Mutating a minibinder against the SEA domain of interphotoreceptor matrix proteoglycan 1

The target is the SEA domain of rat interphotoreceptor matrix proteoglycan 1.

Target sequence: HELVVFFSLRVANMPFSYDLFNKSSLEYQALEQRFTDLLVPYLRSNLTGFKQLEILSFRNGSVIVNSKVRFAKAVPYNLTQAVRGVLEDLRSTAAQELNLEIESYSLDIEPADQ

Starting minibinder: DSEAEIKQMAKALKRARAELEKVKGDEKDLEKAREYLRLMEEALKKRDPSNFFRYFFKYEKKMVLAKLRAAQ

The predicted pose of the binder on its target:
């Protein structure tokens, strides 16, 4: 019974390119790698039970990044609260270190055994 | 350019429809994914990118869940 967390990040200071709709494009692949490199170490080091991050798509809105994170079947903490806290901490770090203005995010948790 | 976005919406819908025909997974989730594809098609006809991509993310979530639930 794995847990899946879907989340979206809006990066306000990143211009959208229509090549980002094409998962085979160099622009998509580069941005996917950039967000994977940003998010995975932070998620892995802060969230016991973290298994995998997958970038699902990008959407026009400056850039909206749609992601899924897979966790072990049971975690010893409130998953919603923990992921929200990690994303908020990332938001301030990204602004200072990477010049990425994460303006908003959304979070949706779905049990995989439904 | 809004015409370029509409063209990309049409391509995304075509790819999603082809993928759904191939995928094996939990049938309840796949039925919901088909419903979101229909809503994406309606949004494309109305040239409504906001609703199209909102339904596209819902579709993507159901496809992920369909595969995971079938594997469990």
């Amino acid at each position: 019974h794995e847990l899946v967390v879907f989340f979206s990040l809006r990066v306000a200071n990143m211009p959208f390119s229509y090549d980002l709709f094409n998962k085979s494009s160099l622009e998509y692949q580069a941005l996917e790698q950039r967000f994977t490199d940003l998010l995975v170490p932070y998620l892995r080091s802060n969230l016991t039970g973290f298994k995998q991050l997958e970038i699902l798509s990008f959407r026009n809105g400056s850039v909206i990044v749609n992601s899924k994170v897979r966790f072990a079947k049971a975690v010893p903490y409130n998953l919603t609260q923990a992921v929200r806290g990690v994303l908020e901490d990332l938001r301030s770090t990204a602004a200072q270190e990477l010049n990425l203005e994460i303006e908003s995010y959304s979070l949706d948790i779905e049990p995989a055994d439904q | 350019d809004s015409e370029a976005e509409i063209k990309q919406m049409a391509k995304a819908l075509k790819r999603a429809r082809a993928e759904l025909e191939k995928v094996k997974g939990d049938e309840k989730d796949l039925e919901k994914a088909r419903e979101y594809l229909r809503l994406m098609e309606e949004a494309l006809k109305k040239r409504d990118p906001s609703n199209f991509f909102r339904y596209f993310f819902k579709y993507e979530k159901k496809m992920v869940l369909a595969k995971l639930r079938a594997a469990q």

All structures and binding effects here are computed, not measured.

The first candidate carries Q8W in helix 1, and predicted binding is weaker. Binder Q8 rests against target F21, whereas the tryptophan version cannot be placed reliably. The indole may be too bulky, though no contacts confirm this. The starting design remains the parent.

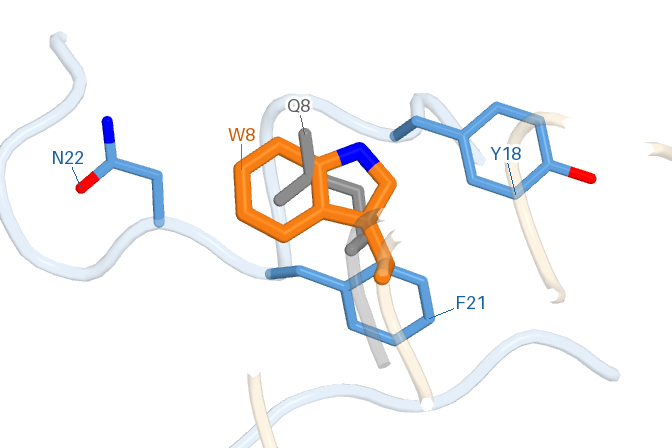
Q8W near target Y18, F21 and N22, with the old side chain gray, the new one orange and target residues blue. In every panel, a dashed line is a polar contact in that particular model; the text counts only contacts that most of the models share.

F53Q, in helix 3, leaves predicted affinity about the same. The phenylalanine lies against target F21 and R59. Glutamine keeps R59 but trades F21 for N60, hydrogen bonding to its backbone. The polar contact may offset the lost ring, and the parent stays.

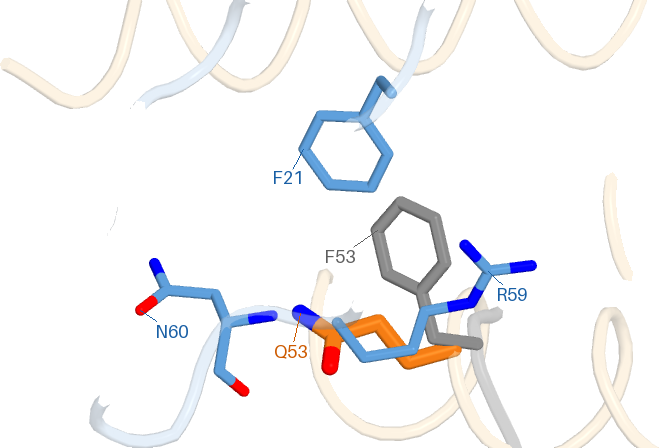
F53Q with target F21, R59 and N60.

With V64E in helix 3, the modelled interaction gets slightly stronger. Valine touches target F6 and K68. Glutamate keeps both, reaches target L56 and forms a salt bridge with that lysine. It also approaches target E54, whose like charge may limit the gain. This candidate becomes the parent.

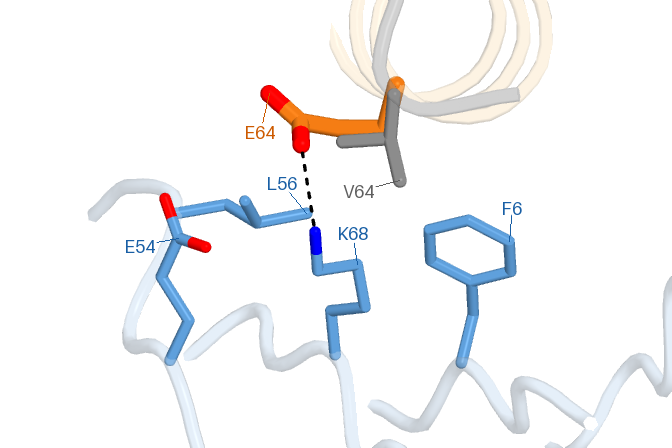
V64E with target F6, E54, L56 and K68.

Reversing that charge with E64K makes predicted binding far weaker. The glutamate that paired with target K68 is gone, and no dependable bound arrangement emerges. Repulsion between the two lysines is a plausible cause. The parent keeps E64.

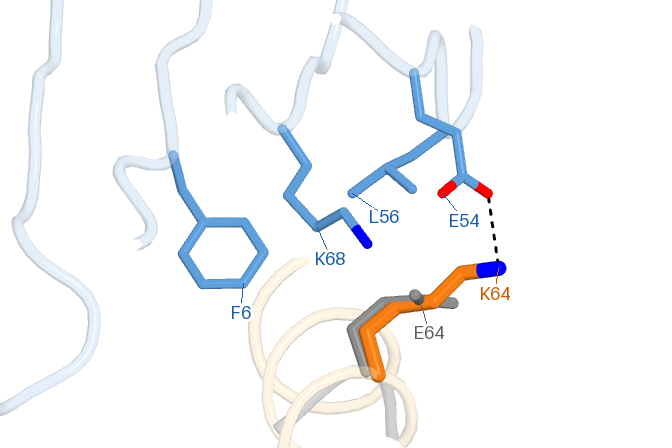
E64K with target F6, E54, L56 and K68.

The next candidate is Q8F+A12I+E64V, and its predicted affinity is higher. In helix 1, F8 meets target Y18 and F21 as glutamine did, while I12 reaches F21 where alanine had no lasting contact. V64 gives up the salt bridge but still touches target F6 and K68. Since position 64 simply reverts, the gain probably comes from the two new hydrophobic side chains covering the target's aromatic patch, though their shares cannot be separated. All three mutations pass into the new parent.

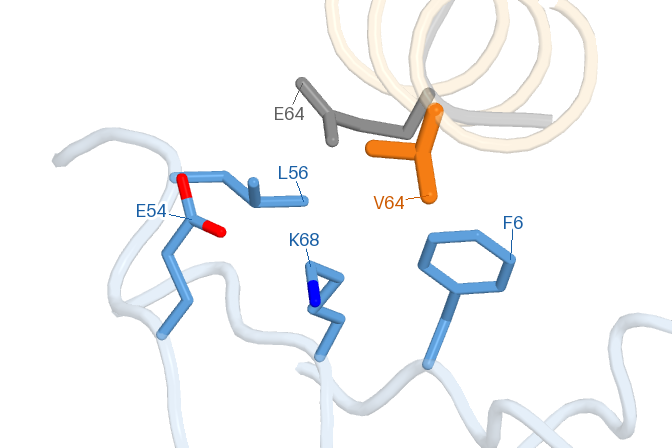
E64V with target F6, E54, L56 and K68.

For F8Q+E60Q+L68E, the modelled interaction gets weaker. Q8 still touches target Y18 and F21, but without a ring. In helix 3, Q60 retains glutamate's contacts with target L56 and S57 and adds a hydrogen bond to the L56 backbone. Binder E68 keeps leucine's contact with target V4 and forms salt bridges to target K68 and R70, but sits near the like-charged E2. Added polar contacts thus guarantee nothing. No single mutation can be blamed, and none is kept.

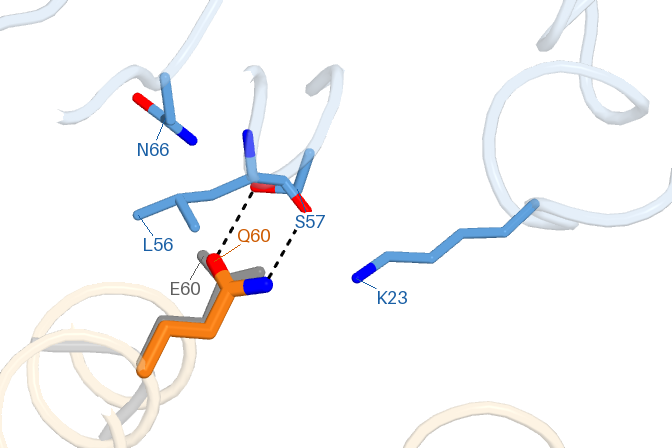
E60Q with target K23, L56, S57 and N66.

R15M+L68M+R69K lowers predicted affinity. In helix 1, R15 grazes target F21 and N22, while methionine makes no consistent contact. Near the end of helix 3, M68 adds target E2 to leucine's contact with V4, and K69 brushes only target D113 where arginine also brushed A112 and Q114. These small shifts do not clearly explain the loss. The parent is unchanged.

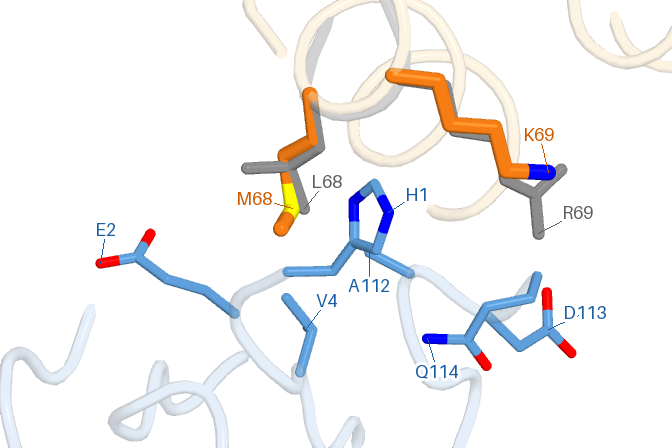
L68M+R69K with target H1, E2, V4, A112, D113 and Q114.

With D1L+E5W+F8D, at the N-terminus and in helix 1, predicted binding is far weaker. In the parent, the D1 backbone hydrogen bonds to target Y18, E5 touches that tyrosine and hydrogen bonds to target N60, and F8 covers target Y18 and F21. The candidate has no trustworthy placement and is dropped. A charge against the aromatic patch could be costly, as could the bulk of tryptophan.

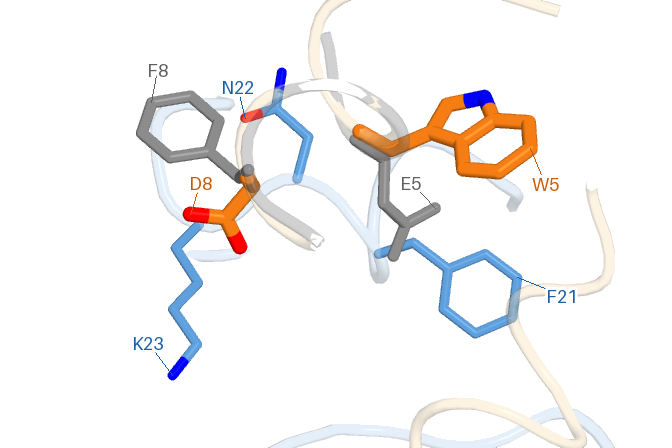
E5W+F8D with target F21, N22 and K23, the old binder laid onto the new pose.

E60Y, in helix 3, makes the modelled interaction much weaker. Glutamate lies against target L56 and hydrogen bonds to target S57, but with tyrosine the binder's position becomes uncertain. Glutamine preserved these contacts earlier, so ring size may be the trouble, although lost charge could matter too. E60 stays.

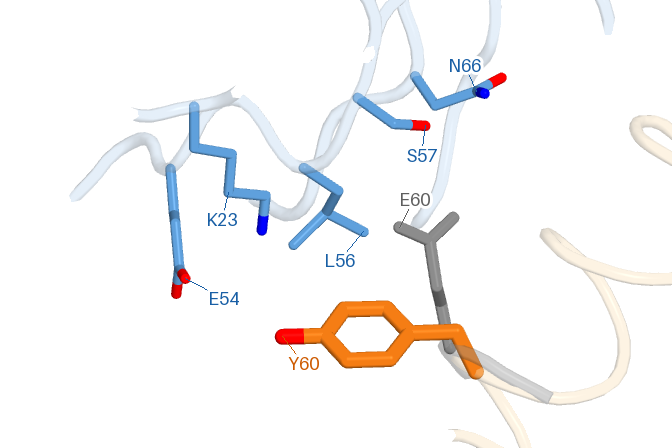
E60Y with target K23, E54, L56, S57 and N66.

E35G+F57W+V64H probably lowers predicted affinity. Position 35, in helix 2, has no regular target contact with either residue. In helix 3, F57 touches target N66, and tryptophan adds target F6, L56 and S67 plus a hydrogen bond to S8. H64 keeps valine's partners, adds target L56 and hydrogen bonds to target K68. The richer contacts do not account for the result, though glycine might destabilize its helix. The parent is retained.

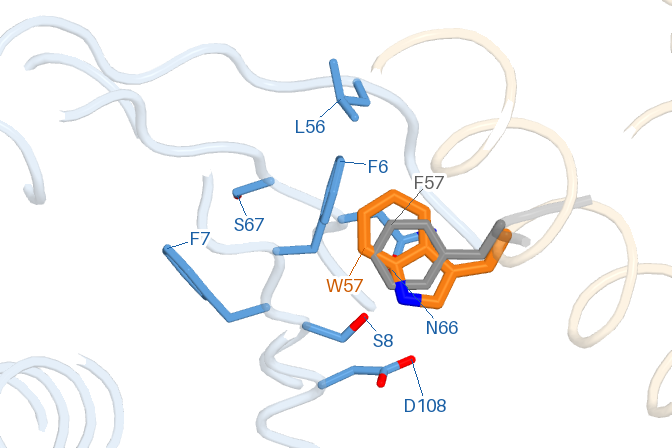
F57W with target F6, F7, S8, L56, N66, S67 and D108.

After K61S, in helix 3, predicted binding is far weaker. The lysine lies against target F6 and forms a salt bridge with target E110, or with D108 in several other models. The serine version yields no reliable complex. Short and uncharged, serine presumably replaces neither the aliphatic stem nor the positive tip, and K61 stays.

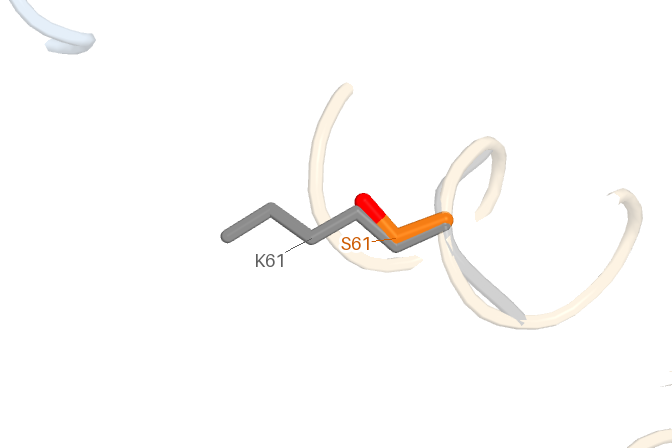
K61S with the old binder laid onto the new pose and no target residue close enough to draw.

S50E, early in helix 3, leaves the modelled interaction essentially unchanged. Serine hydrogen bonds to target R59 through its backbone, while glutamate only skims that arginine. The opposite charges form no salt bridge, and the mutation is not adopted.

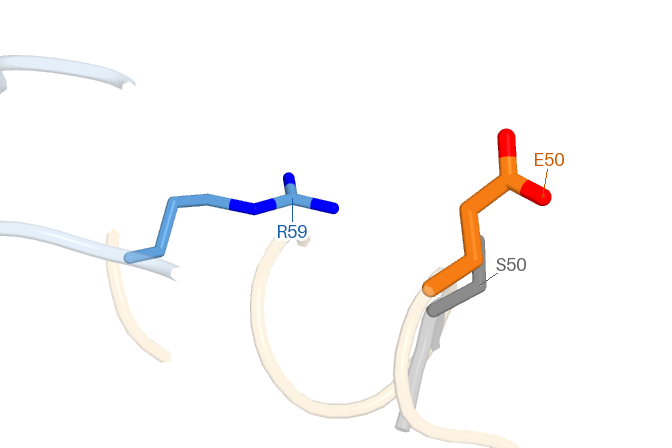
S50E with target R59.

With F56N, also in helix 3, predicted affinity holds about level. Phenylalanine only grazes target S57, and asparagine has no persistent contact, which suggests that this ring contributes little to the interface. The parent keeps F56.

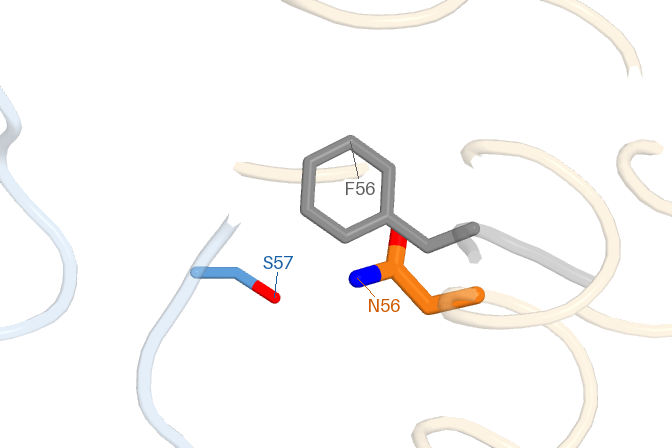
F56N with target S57.

D1S+F53W+V64H gives much weaker predicted binding. In the parent, D1 hydrogen bonds through its backbone to target Y18, F53 contacts target F21 and R59, and V64 contacts target F6 and K68. The new complex is too uncertain to show which mutation is responsible, and all three are discarded.

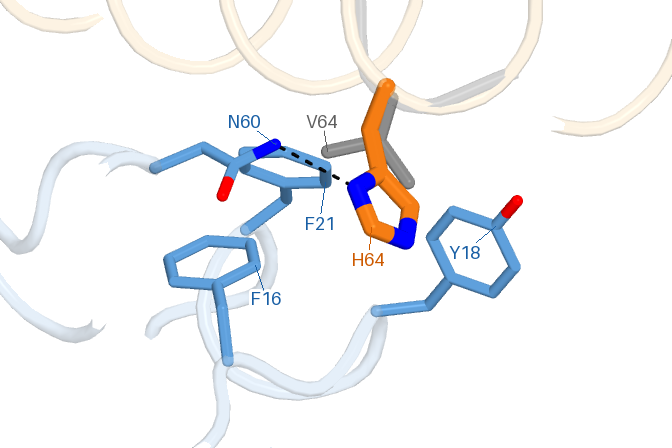
V64H with target F16, Y18, F21 and N60, the old binder laid onto the new pose.

R54D, in helix 3, makes predicted affinity far higher. The arginine has no stable target contact, whereas aspartate forms a salt bridge with target R59. The reversal probably replaces repulsion with attraction, from a position better aligned than 50. Farther along the helix, binder K61 switches from target E110 to D108, L65 meets E110, and R69 hydrogen bonds to the backbone of target P111. The mutation is kept.

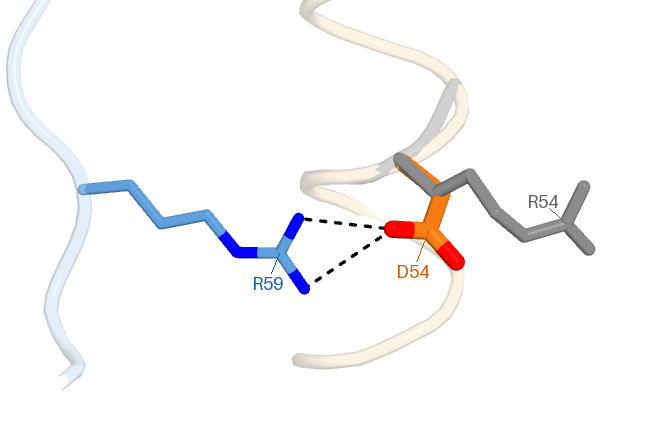
R54D with target R59.

The best design overall is Q8F+A12I+R54D, with a confidently modelled interface and far stronger predicted binding than the start.

Final sequence: DSEAEIKFMAKILKRARAELEKVKGDEKDLEKAREYLRLMEEALKKRDPSNFFDYFFKYEKKMVLAKLRAAQ

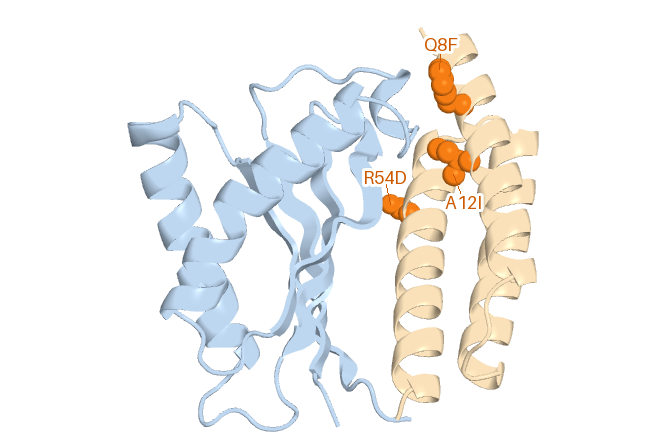
The final complex, with the target pale blue, the binder pale orange and side chains that differ from the start as orange spheres.

The predictions favor a binder that meets this target with helices 1 and 3. In helix 1, they favor the hydrophobic pair F8 and I12 over the patch formed by target Y18 and F21. In helix 3, they favor an acid at 54 facing target R59, glutamate at 60 beside target L56 and S57, and a long, positive side chain at 61 that spans target F6 and reaches D108 or E110. Binder position 64 accepts valine or glutamate beside target F6 and K68, with a slight edge for glutamate in the starting design. Binder positions 50, 53 and 56 tolerate glutamate, glutamine and asparagine, respectively.

The single mutations argue against tryptophan at 8, tyrosine at 60, serine at 61 and lysine at 64, and against leaving arginine at 54. Aspartate at 8, tryptophan at 53 and histidine at 64 are only suspect, because they appear solely alongside other mutations.